An antibody Fv against a universal stress protein from Hyphomicrobiales

The starting design is an antibody Fv that sits across a mostly helical face of its target, a universal stress protein from Hyphomicrobiales. Every structure here, and the direction of every change in binding, comes from computation and has not been confirmed by measurement.

Target: MAGGKRLLCCVNGSAHAVRAVELACRLGPALGLGLTFLVVNHLRSASGFPPIRALQPEEAKEILDTAVRYARTHGIHDVGAEALEAADVAACVLDYARTRDIEHIVVGTGNPPFIGRLLIGSVSEAIVSGAHCPVTVAR

Starting design: VH: QVQLKESGPGLVAPSQSLSITCTVSGFSLTDYSVHWVRQPPGKGLEWLGVIFSLGNTAYNSALMSRLSINRDNSKSQVFLKLNSLQTDDTAIYYCARMEFLGEEARNYWGQGTLVTVSA VL: DIQMTQSPASLSASVGETVTITCRASENIKKFVAWYQHKQGKSPQLLVYNAKNLAEGVPSRFSGSGSGTQFSLKINSLQPEDFGSYYCQHDYDAPLTFGGGTKLEIK

Binder residues are marked VH or VL and numbered sequentially along each chain, not by an antibody scheme. Unmarked residues belong to the target.

VL lies along one helix, forming salt bridges from VL K31 to E62, VL K30 to D65, VL D91 to R69 and VL D93 to R72. VH F52 covers the end of that helix, while VH L54 rests on P29, VH L101 touches V18, E22 and Y70, and VH D31 pairs with R26. Each mutant is made from the working design, the best so far, and compared with it.

VL F32, in CDR-L1, lies against D65, T66 and R69. Does VL F32→D weaken or strengthen the predicted grip? It weakens it greatly, and the model finds no reliable placement for the binder. Aspartate probably gives up the ring's broad packing surface while bringing a negative charge close to D65.

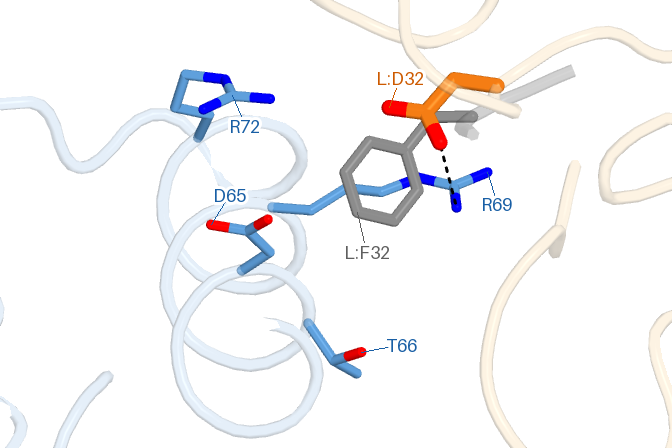
VL F32→D near D65, T66, R69 and R72, with the old side chain gray, the new one orange and target residues blue. Only one of the repeated predictions is pictured each time, with dashes for its possible hydrogen bonds; the discussion ignores those that don't recur across predictions.

VL A94, in CDR-L3, makes no lasting contact with the target. How is predicted binding affected by VL A94→L? Positively, and this mutant becomes the working design. Leucine packs against T73, and the VL Y92 backbone gains a hydrogen bond to R72, although VL N50 loses one to R69. The longer nonpolar side chain seems to fill space that alanine cannot reach.

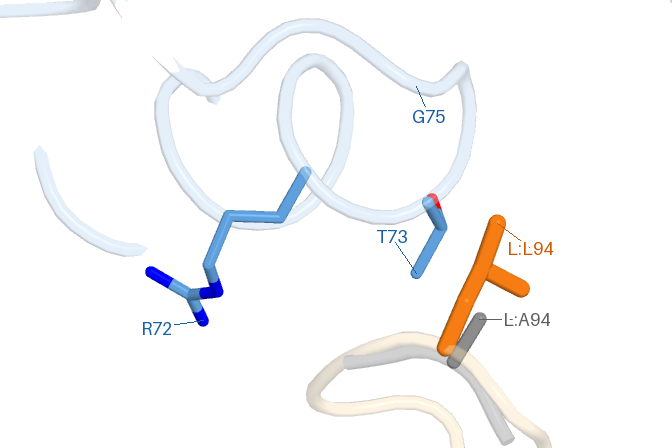
VL A94→L beside R72, T73 and G75.

VH F52, in CDR-H2, covers T73, H74 and G75. Does VH F52→L push the predicted affinity up or down? Up, so the working design now carries both VH L52 and VL L94. The leucine packs only on H74, but hydrogen bonds appear from VH S33 to H74 and from VL D93 to H77. A smaller side chain may let the neighboring loops settle closer.

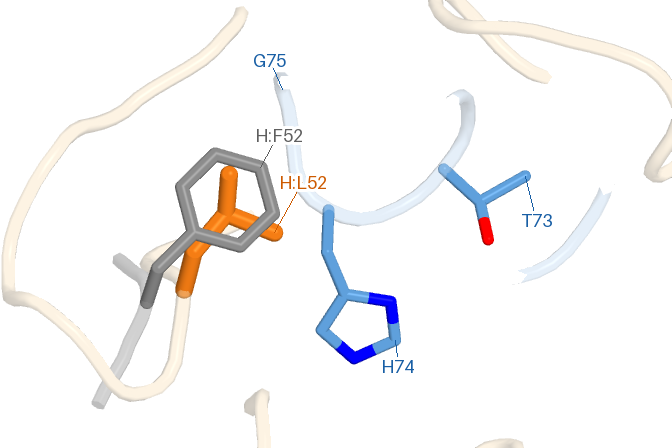
VH F52→L beside T73, H74 and G75.

VH G102, in CDR-H3, only grazes V18. Does binding get worse or better with VH G102→P? Worse, by prediction. Proline packs on V18 and T66, and VH R106 gains a salt bridge with E22, but VH L101 leaves V21 and the bond from VH S33 to H74 disappears. Proline's rigid backbone may reshape the loop at a cost that outweighs the new contacts.

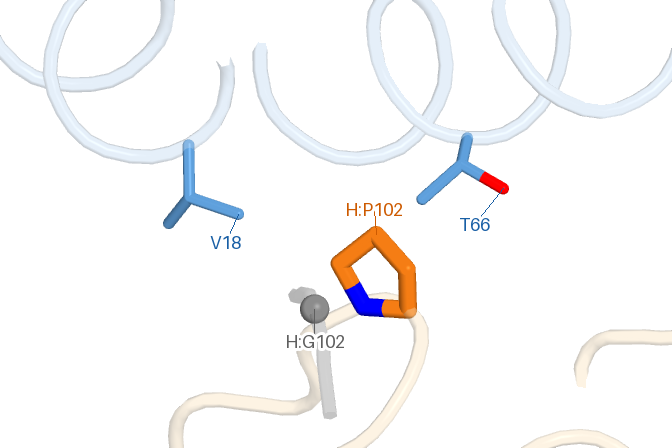
VH G102→P beside V18 and T66.

VH L52 rests on H74. Gain, loss or no change from VH L52→W? A predicted loss. Tryptophan covers T73, H74 and G75 and hydrogen-bonds to the T73 backbone, yet VL L94 loses T73 and VL D93 loses H77. Like the original phenylalanine, it touches more and fares worse than leucine, which suggests that a ring here crowds CDR-L3.

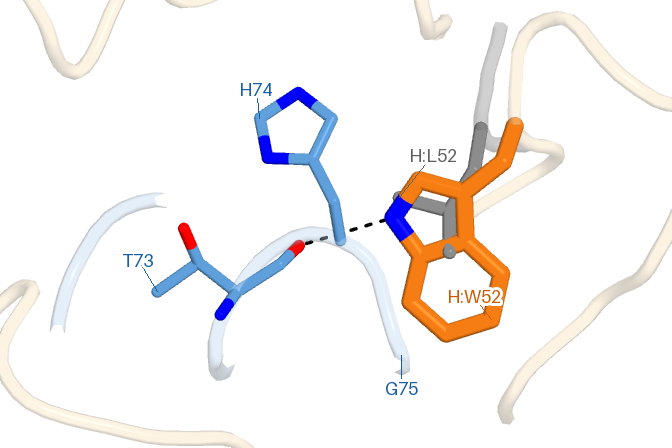
VH L52→W beside T73, H74 and G75.

VL L94 packs against T73. Does the reversion VL L94→A weaken or strengthen the predicted grip? It weakens it sharply, leaving no dependable bound pose. The starting design also has this alanine, but there VH F52 covers T73. With leucine at VH 52, the binder may rely more heavily on VL L94 to hold that spot.

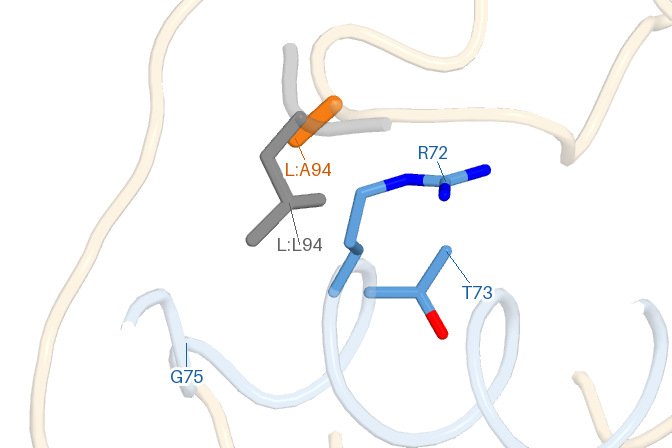
VL L94→A beside R72, T73 and G75.

VL K30, in CDR-L1, packs and forms a salt bridge with D65, though it lies near the like charge of K61. How is modelled binding affected by VL K30→Y? Negatively. Tyrosine hardly reaches either residue. VH L101 gains contact with E22 and the VL D91 backbone bonds to R69, but hydrogen bonds to R72, H74 and H77 are lost. Relief from K61 apparently does not repay giving up the partner for D65.

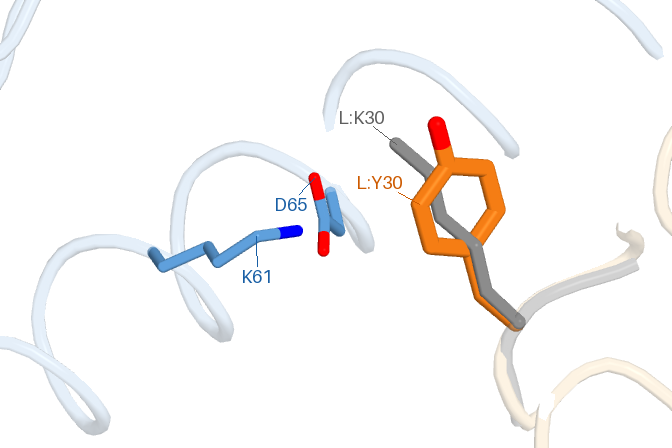
VL K30→Y beside K61 and D65.

The VL F32 ring spans D65, T66 and R69. Does VL F32→Q move the predicted affinity up or down? Far down. Glutamine hydrogen-bonds to R72 and the D65 backbone and still packs on R69, but no longer on D65 or T66. Polar bonds seem a poor exchange for a flat nonpolar surface here.

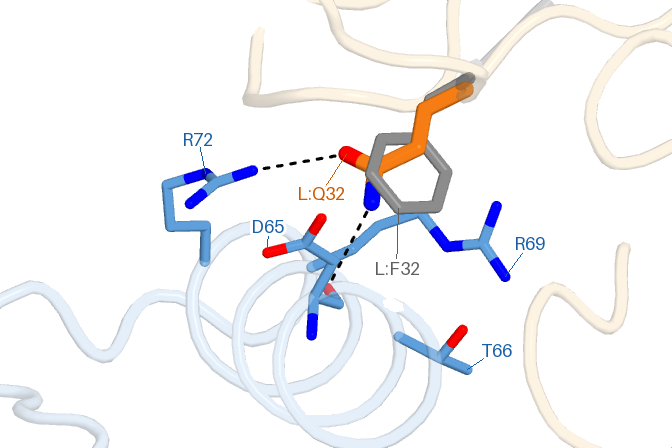
VL F32→Q beside D65, T66, R69 and R72.

VL L94 offers T73 a purely nonpolar surface. Is binding predicted to get worse or better with VL L94→Q? Much worse. Glutamine still packs on T73 and bonds to its backbone, and VL D93 forms a salt bridge with R72, while VH S33 loses H74. Since the side chains are similar in size, the likely cost is taking a polar amide out of water.

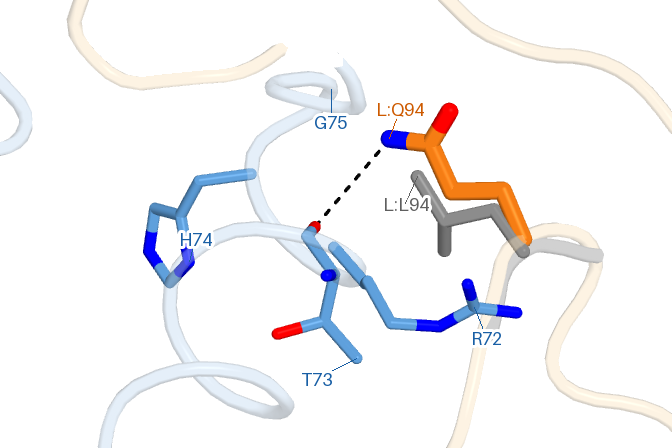
VL L94→Q beside R72, T73, H74 and G75.

VL F32 presents an aromatic face to D65, T66 and R69. Gain, loss or no change from VL F32→L? A computed loss, though milder than with aspartate or glutamine. Leucine retains only R69, against which VL D91 now packs too, and VL D93 loses H77. Nonpolar character probably helps, but leucine lacks the ring's breadth.

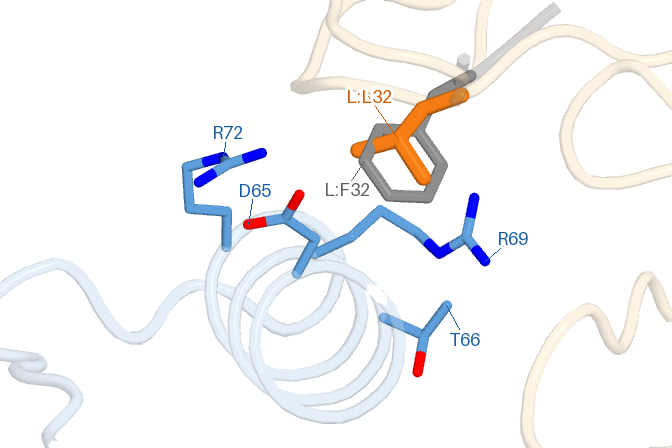
VL F32→L beside D65, T66, R69 and R72.

VL L94 meets T73 with a compact, branched side chain. Does VL L94→Y weaken or strengthen the modelled grip? It weakens it a great deal. Tyrosine keeps T73, and contacts with E22 and R72 are added elsewhere, but the hydrogen bonds to H74 and H77 go, as does VH L101's packing on V21. The ring is probably too bulky, so merely touching T73 is not enough.

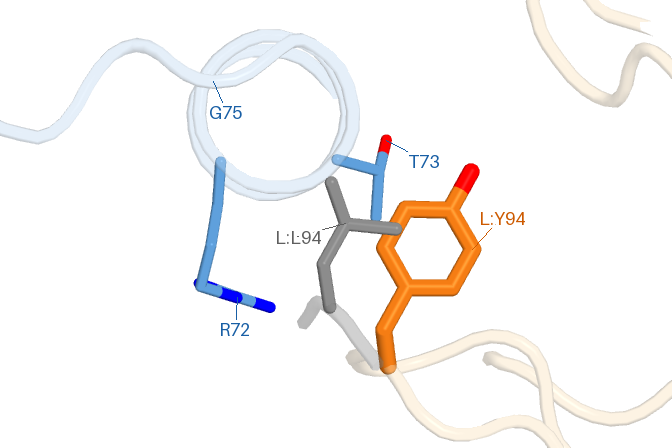
VL L94→Y beside R72, T73 and G75.

VL N50, in CDR-L2, has its hydrogen bond to R69 again in the working design. How is predicted binding affected by VL N50→Q? Negatively. Glutamine loses R69 and just brushes T66, and VL D93 loses H77. One extra methylene seems to carry the same amide out of position.

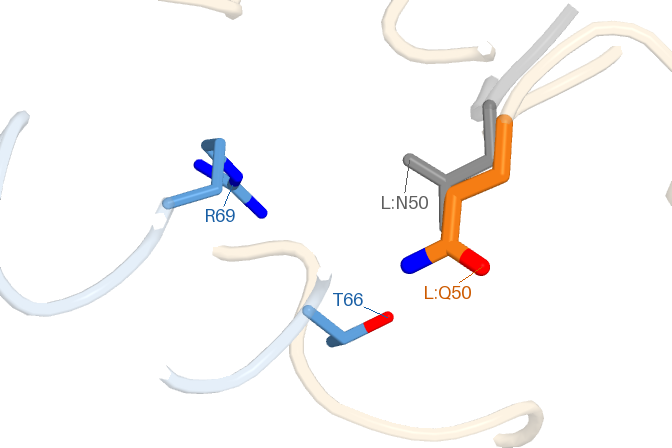
VL N50→Q beside T66 and R69.

VL K30 sits between the attraction of D65 and the repulsion of K61. Does VL K30→N push the predicted affinity up or down? Neither direction, it seems, and the lysine stays. Asparagine trades the salt bridge for a hydrogen bond to D65 and carries no charge to oppose K61. Set beside tyrosine, this suggests that a polar link to D65 matters more than a positive charge.

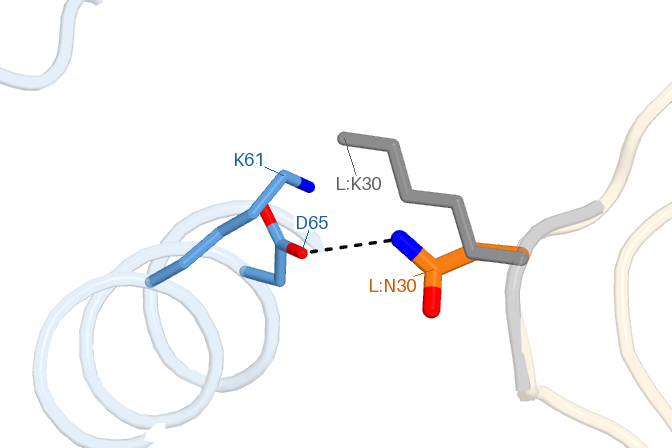
VL K30→N beside K61 and D65.

VL D93, in CDR-L3, packs on R72 and hydrogen-bonds to H77. Does binding get worse or better with VL D93→L? Worse, the prediction says. Leucine keeps R72 but cannot bond to H77. VL Y92 exchanges its packing and backbone bond with R72 for a different hydrogen bond to it, and VH S33 loses H74. The carboxylate probably suits these polar, basic surroundings and helps position the loop.

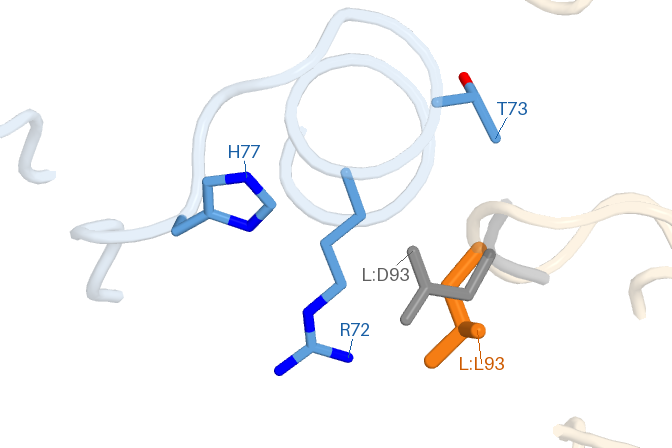
VL D93→L beside R72, T73 and H77.

VH F100, in CDR-H3, hydrogen-bonds to R69 through its backbone. Gain, loss or no change from VH F100→A? Essentially no predicted change, so the phenylalanine stays. Alanine makes the same backbone bond, and VH L101 picks up E22. The ring appears to add little to the interface.

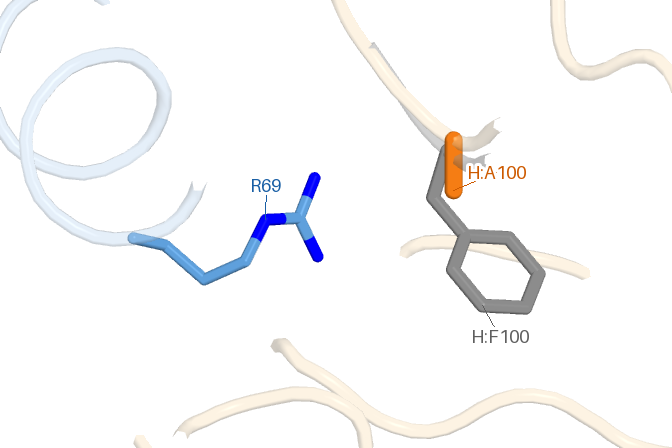
VH F100→A beside R69.

The short amide of VL N50 bonds to R69. Does VL N50→R weaken or strengthen the predicted grip? It weakens it. Arginine only skims T66, VL D93 loses H77, and VH E99 ends up near the like charge of E22. As with glutamine, a longer side chain misses R69, and its positive charge may also be unwelcome there.

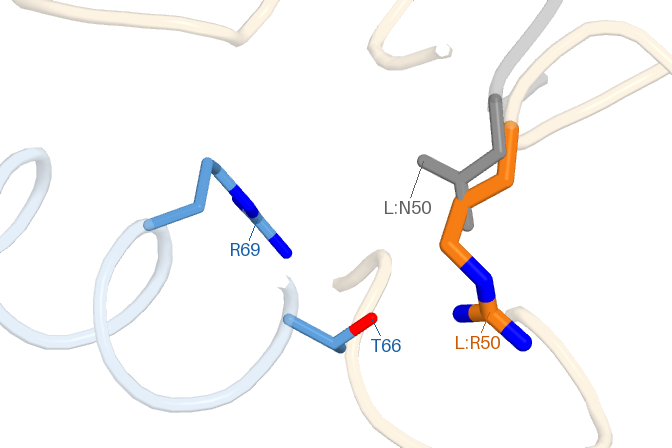
VL N50→R beside T66 and R69.

VL F32 contacts D65, T66 and R69 with an unsubstituted ring. How is computed binding affected by VL F32→Y? Negatively. Tyrosine keeps R69 and hydrogen-bonds to the D65 backbone, but stops packing on D65 and T66. VL K30 also loses its packing on D65, and VH S33 its bond to H74. Accommodating the hydroxyl probably shifts the ring from its best position.

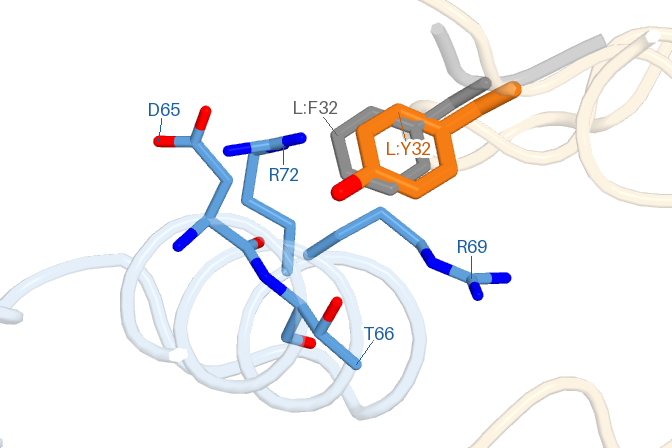
VL F32→Y beside D65, T66, R69 and R72.

The best design overall carries VH F52→L/VL A94→L. It is predicted to bind far better than the starting design, with moderate confidence in the modelled interface.

Final design: VH: QVQLKESGPGLVAPSQSLSITCTVSGFSLTDYSVHWVRQPPGKGLEWLGVILSLGNTAYNSALMSRLSINRDNSKSQVFLKLNSLQTDDTAIYYCARMEFLGEEARNYWGQGTLVTVSA VL: DIQMTQSPASLSASVGETVTITCRASENIKKFVAWYQHKQGKSPQLLVYNAKNLAEGVPSRFSGSGSGTQFSLKINSLQPEDFGSYYCQHDYDLPLTFGGGTKLEIK

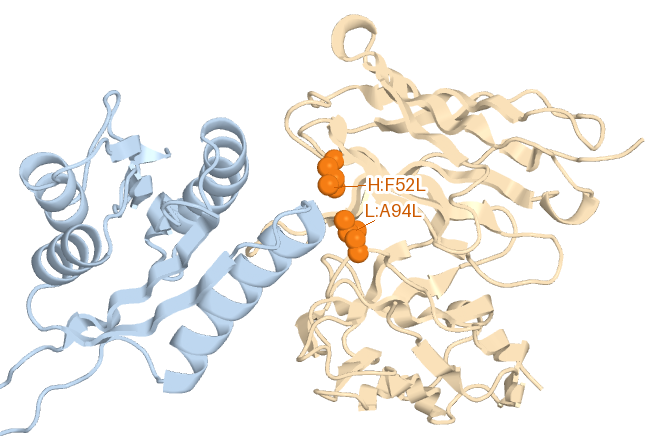
The whole final complex, with the target pale blue, the binder pale orange and the side chains that differ from the start as orange spheres.

Against this target, the predictions favor a close fit along the helical stretch from D65 to H74. VL 32 wants phenylalanine spread over D65, T66 and R69, and VL 94 wants a medium-sized nonpolar side chain, leucine, on T73. At VH 52, leucine against H74 does better than either aromatic ring.

The favored polar partners are asparagine at VL 50 for R69, aspartate at VL 93 for H77, and lysine or asparagine at VL 30 for D65. VH 100 works through its backbone and tolerates alanine. VH S33, VH L54, VH L101, VL D91 and VL Y92 also contact the target, but their preferences are untested.

The predictions argue against polar groups at VL 32, a tiny, polar or bulky residue at VL 94, longer side chains at VL 50, tyrosine at VL 30, leucine at VL 93 and proline at VH 102. They also discourage adding a local contact at the expense of the hydrogen bonds to H74 and H77, whose loss repeatedly accompanies weaker predicted binding.